# Side-chain replacements in a minibinder against a Nitrospirota PDZ domain-containing protein

The target is a PDZ domain-containing protein from Nitrospirota.

Target sequence: MRRLFVLFLIGWLAVEAPPAGWLGLTVQELTPQIAMRLGLRVREGVFVAAVQSGSPADRGGIRAGDVLLSLDGKKIATPEALRQEVSKISPGTSIAVTLYRDQRERTVQISVGAPPREAV

Starting minibinder: MSLELFEYKGKKFVVFYDDETNDAELYPANGDIVYIEAKTEEELDEKLKEAVEDYPSDKFIRI

This is the structural model for those sequences.
Amino acid sequence: MRRLFVLFLIGWLAVEAPPAGWLGLTVQELTPQIAMRLGLRVREGVFVAAVQSGSPADRGGIRAGDVLLSLDGKKIATPEALRQEVSKISPGTSIAVTLYRDQRERTVQISVGAPPREAV
Amino acid sequence: MSLELFEYKGKKFVVFYDDETNDAELYPANGDIVYIEAKTEEELDEKLKEAVEDYPSDKFIRI
């Protein structure tokens, strides 16, 4: 009995992944044309093209068409920068995301998730 | 306006759809803006497919 539990725990300890936050967003660079369409004078931010249903972003109130401006007060100007910042955050951590929607800034709280499982 | 990704032949694009008509605005990453007018959803789909033939897929990142 106890030896079987130990072997099972050893298996878990052998698979240690780095922090890898996930939000469930599909994003692109904010183009001048899309910024103009949204009435956004600032050309910096990350355009949200899609939000996965049931994801941390969806539950936190991010919507397609949003422009993400900052993460915990840190300005985010590119999709790559956003991915790097999110990947450093442990799943379960709450973050403040400032975004532009309907010609206004607003801040939402997102509980960061774990990435969808990797196939065996 | 409603935003959706338009996917065709493995390519993806940002499209803004009019809420009251079958009109749309295609925003390829190269900086063009393609305005599309259609009488039906089927005609809009056909026109979008034709319009995107001339563009590479937009680049998206999953986060």
């Amino acid at each position: 009995m106890r030896r079987l539990f130990v072997l099972f725990l050893i298996g878990w300890l052998a698979v240690e992944a780095p922090p890898a936050g996930w939000l469930g967003l599909t994003v692109q660079e904010l183009t001048p044309q899309i910024a103009m369409r949204l009435g956004l004078r600032v050309r910096e931010g990350v355009f949200v093209a899609a939000v996965q249903s049931g994801s941390p972003a969806d539950r936190g109130g991010i919507r397609a068409g949003d422009v993400l401006l900052s993460l915990d007060g840190k300005k985010i100007a590119t999709p790559e920068a956003l991915r790097q910042e999110v990947s450093k955050i442990s799943p379960g951590t709450s973050i403040a995301v400032t975004l532009y929607r309907d010609q206004r800034e607003r801040t939402v709280q997102i509980s960061v998730g774990a990435p969808p499982r990797e196939a065996v | 306006m409603s935003l959706e990704l338009f996917e065709y032949k493995g390519k993806k694009f940002v499209v803004f759809y009019d809420d009251e008509t079958n009109d749309a605005e295609l925003y390829p990453a190269n900086g063009d803006i393609v305005y599309i007018e259609a009488k039906t959803e089927e005609e809009l789909d056909e026109k979008l497919k034709e319009a995107v033939e001339d563009y590479p897929s937009d680049k998206f990142i999953r986060i």

All structures and binding effects described here are computer predictions, not measurements.

## The terminal strand and surrounding positions

Round 1 tests Y27→S + A29→Y + I61→Q, which gives a poorer predicted binder than the starting design. Serine gives up the contacts of binder Y27 with target Q33, I34 and R37. Binder Q61 keeps the backbone hydrogen bond to target V27 but trades nonpolar contact with target E80 and R83 for hydrogen bonds, while Y29 bonds to target E29. The new polar contacts apparently fail to repay the lost packing, and the start remains the working design.

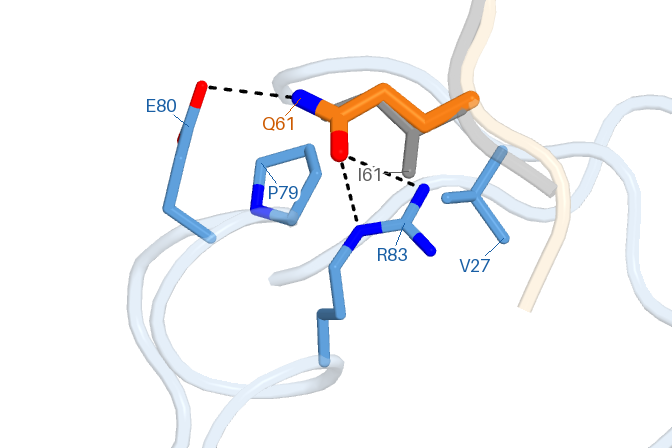
Binder I61→Q beside target V27, P79, E80 and R83, with the old side chain gray, the new one orange and target residues blue. Dashes in these pictures mark polar contacts in a single prediction; the text goes by what most predictions agree on, which may be fewer bonds.

In round 2, R62→K is predicted to be tolerated. Both positively charged side chains only graze target L25, T26 and R83. Like other neutral replacements, it is not carried forward.

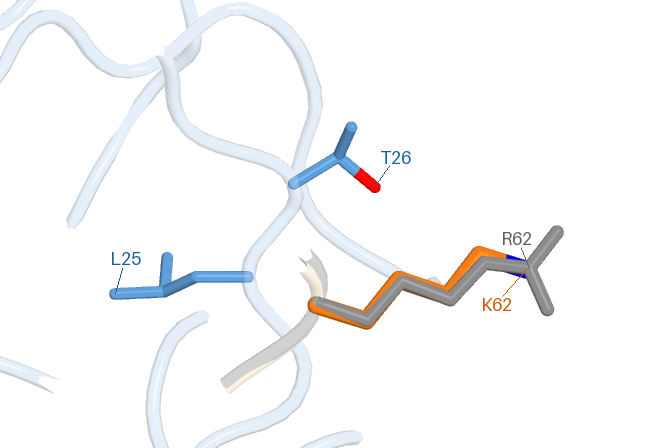
Binder R62→K near target L25 and T26.

D58→T, in round 3, leaves the modelled interface about as good as before. Either loop residue makes only marginal contact with target Q28, so there is probably little to lose.

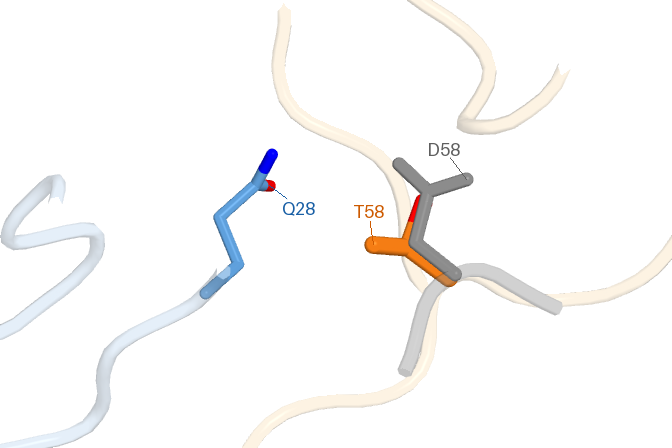
Binder D58→T next to target Q28.

Round 4 tries E25→K, which is also predicted to be tolerated. A salt bridge with target R37 gives way to neighboring positive charges, suggesting that the bridge contributes little.

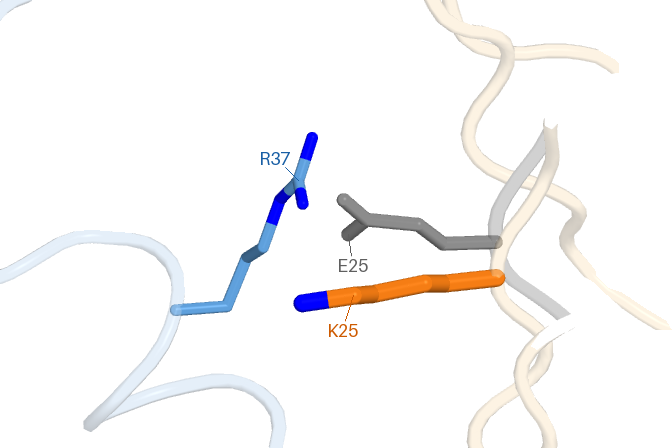
Binder E25→K and target R37.

With F60→L + I63→S in round 5, the modelled interface deteriorates, and the pair is discarded. Binder L60 still meets target T26 and Q28 but no longer reaches A49. At the binder's C-terminus, S63 retains the backbone hydrogen bonds to target L23, G24 and L25, yet loses contact with V27, R83 and V86. A small polar side chain probably fills this largely hydrophobic pocket poorly, although the loss at position 60 may also count.

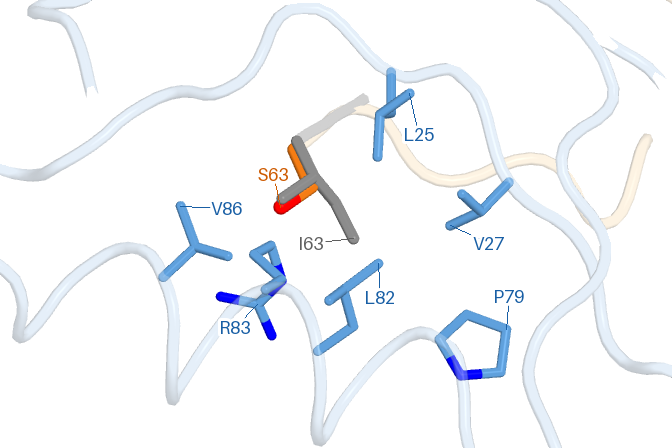
Binder I63→S among target L25, V27, P79, L82, R83 and V86.

## Along the target strand at T26 and Q28

Round 6 introduces A29→Q + R62→E and yields a better predicted binder, which becomes the working design. Where alanine only brushed target T31, the longer Q29 lies against target Q28. Binder E62 rests on target T26 and hydrogen-bonds to it, and binder D58 gains a hydrogen bond to target Q28. Both new side chains suit this polar surface, but their contributions cannot be separated here.

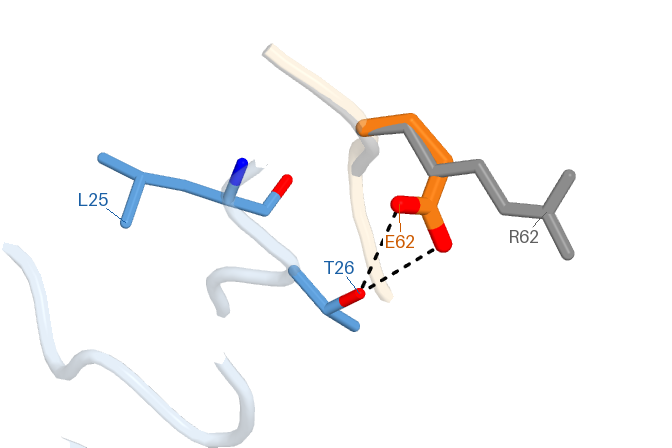
Binder R62→E alongside target L25 and T26.

L5→Q + D58→E, in round 7, is predicted to be severely damaging and is rejected. Binder L5 covers the small nonpolar target residues A49 and A50, from which polar glutamine largely withdraws. The longer E58 loses the hydrogen bond to target Q28, and binder Q29 also parts from that residue. Either replacement could be responsible.

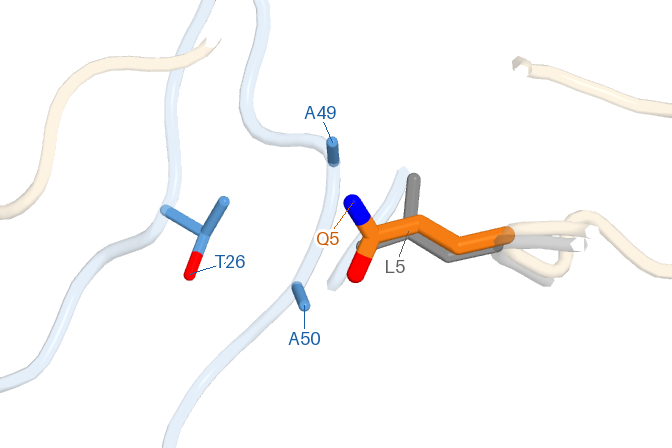
Binder L5→Q near target T26, A49 and A50.

Round 8 combines E25→D + D58→E + E62→L, producing a poorer predicted binder that is also set aside. Binder D25 preserves the salt bridge with target R37, and this time E58 bonds to target Q28. Binder L62 touches target T26 but cannot hydrogen-bond through its side chain. Elsewhere, binder L5 leaves target A49 and binder Q29 leaves target Q28, so the cost may be spread over several sites.

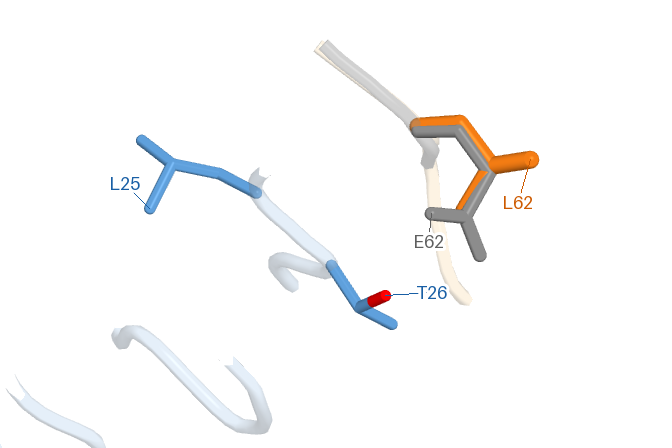
Binder E62→L beside target L25 and T26.

## The target helices and their edges

In round 9, I61→L is predicted to be tolerated. Leucine reproduces the backbone bond to target V27 and the contacts with target P79, E80 and R83, suggesting that the exact aliphatic shape is not critical. Binder G31 loses its backbone hydrogen bond to target Q33 at no evident cost.

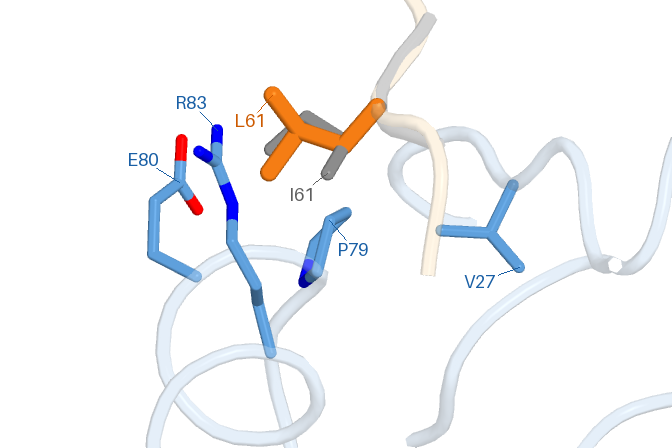
Binder I61→L with target V27, P79, E80 and R83.

Y27→M, in round 10, makes an equally good predicted binder. Methionine covers target Q33, I34 and R37 as tyrosine does, so nonpolar bulk seems to matter more than an aromatic ring.

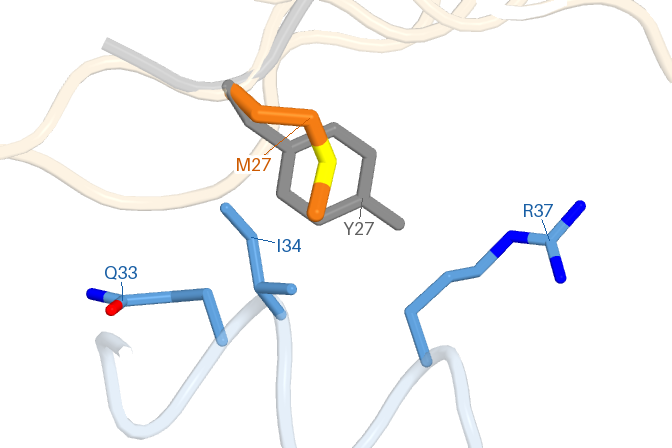
Binder Y27→M against target Q33, I34 and R37.

Round 11 pairs G31→A + E62→S, with no appreciable predicted effect. Binder A31 lacks the backbone bond to target Q33, and S62 loses both its contact and its hydrogen bond with target T26. That bond therefore appears dispensable. The working design is still the one from round 6.

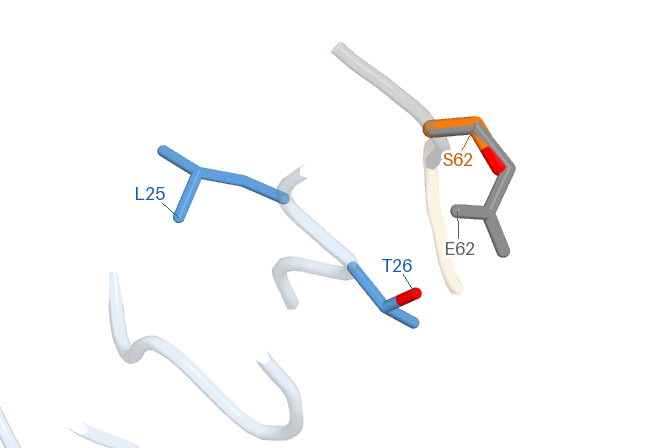
Binder E62→S near target L25 and T26.

With L3→W in round 12, the modelled interface improves, and the replacement enters the working design. Leucine on the binder's first strand contacts target F47 and A49. Tryptophan gives up A49 but keeps F47 and extends to target I34, R37, L38 and G65. Its broad ring probably helps by covering the hydrophobic patch between a target helix and the neighboring strands.

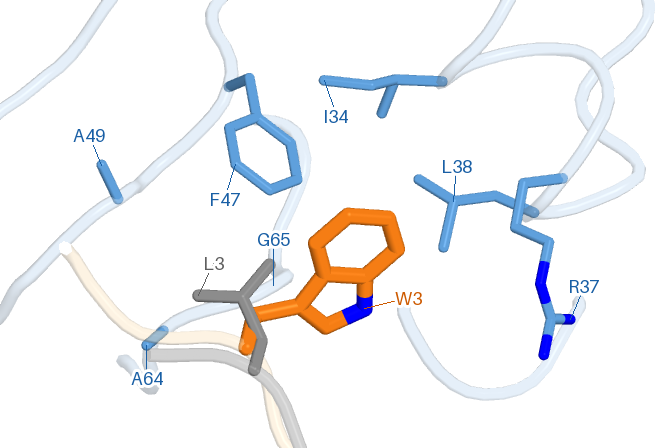
Binder L3→W amid target I34, R37, L38, F47, A49, A64 and G65.

## The terminal pocket, the binder loop and the F47 patch

Round 13 tests I63→V, which is predicted to be tolerated but is not retained. The shorter side chain loses target V27 while keeping L82, R83, V86 and the backbone bonds. Unlike serine, valine appears to supply enough hydrophobic bulk for the pocket.

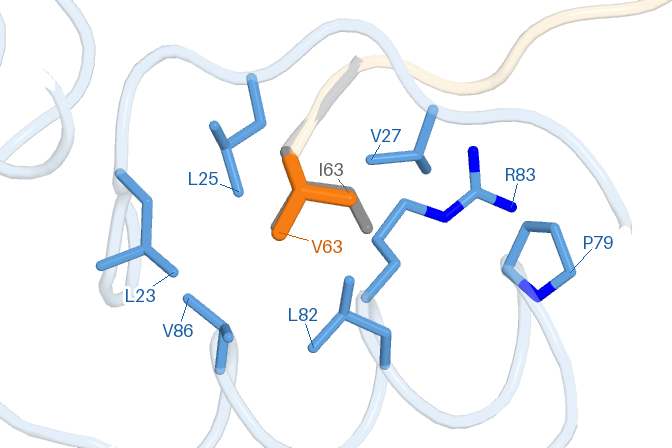
Binder I63→V surrounded by target L23, L25, V27, P79, L82, R83 and V86.

Q29→S, in round 14, gives a much poorer predicted binder and is dropped. The short serine no longer reaches target Q28 and only skims target T31. The binder G31 bond to target Q33 also disappears, but that loss was harmless earlier. Glutamine's contact with target Q28 is the likelier cause, and this suggests that Q29 contributed to the gain in round 6.

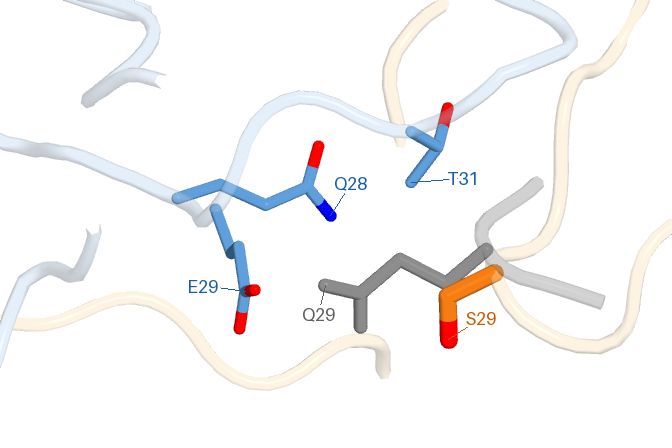
Binder Q29→S near target Q28, E29 and T31.

Round 15 applies M1→S + I61→V + I63→V, which is predicted to be advantageous and becomes the working design. Binder S1 loses methionine's faint contact with target R37. Both valines keep their backbone bonds, with V61 shedding target E80 and V63 shedding side-chain contact with target V27. Binder Q29 now hydrogen-bonds to target Q28, while the bonds from binder D58 and G31 lapse. Since I63→V alone is neutral, the gain probably involves the other replacements or the combination, but the contacts do not clearly explain it.

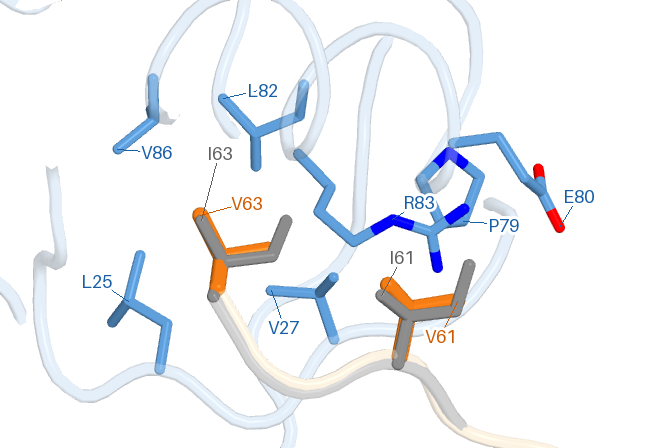
Binder I61→V and I63→V with target L25, V27, P79, E80, L82, R83 and V86.

In round 16, W3→Y + E4→F + Q29→Y makes the modelled interface deteriorate sharply and is rejected. Binder Y3 holds none of tryptophan's contacts with target I34, R37, L38, F47, A64 and G65. Binder F4 finds no stable partner, whereas E4 was only marginally near target A49. Binder Y29 abandons target Q28 for E29 and T31. The changes at positions 3 and 29 are both plausible causes.

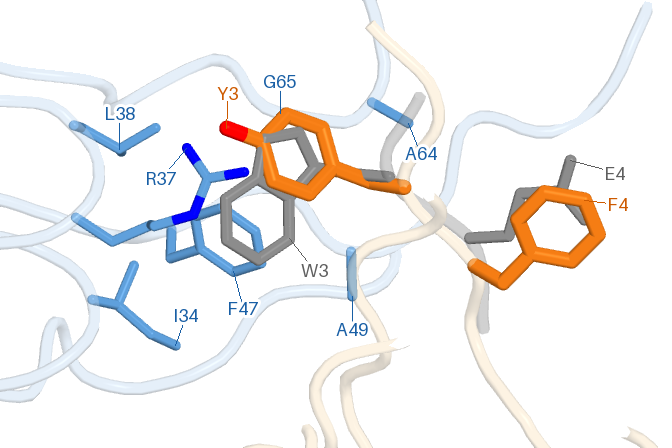
Binder W3→Y and E4→F near target I34, R37, L38, F47, A49, A64 and G65.

## The complex and the target's preferences

The best design comes from round 15 and carries M1→S + L3→W + A29→Q + I61→V + R62→E + I63→V. It is a far better predicted binder than the start, with a confidently modelled interface.

Final minibinder: SSWELFEYKGKKFVVFYDDETNDAELYPQNGDIVYIEAKTEEELDEKLKEAVEDYPSDKFVEV

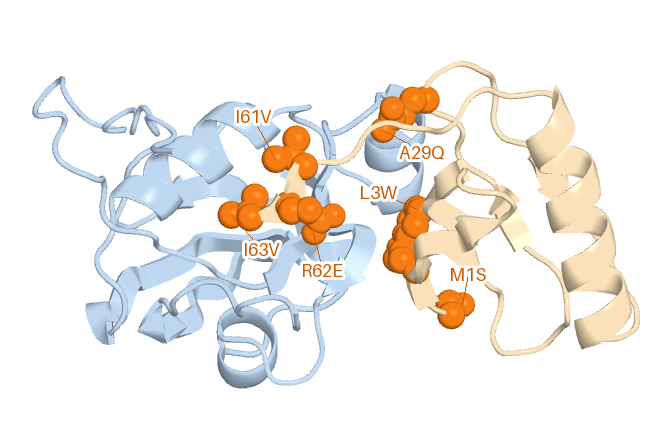
The whole final complex, with the target pale blue, the binder pale orange and side chains that differ from the start as orange spheres.

The predictions favor a C-terminal binder strand whose backbone pairs with target L23, G24, L25 and V27. It is best served by aliphatic side chains: valine, isoleucine or leucine at binder position 61, against target P79 and R83, and valine or isoleucine at 63, against target L82 and V86. Beyond this strand, the clearest preferences are binder W3 over the patch around target F47 and binder Q29 against target Q28. Tyrosine or methionine suits binder position 27, and L5 and F60 are worth keeping near target A49 and A50. Charge at binder positions 25 and 62 appears to matter less.

The clearest replacement to avoid is serine at binder position 29. Polar substitutes at binder positions 5, 27, 61 and 63, tyrosine at 3 or 29, glutamate at 58 and leucine at 60 or 62 also occur in poorer predicted binders, though only in combinations, so their individual costs remain uncertain.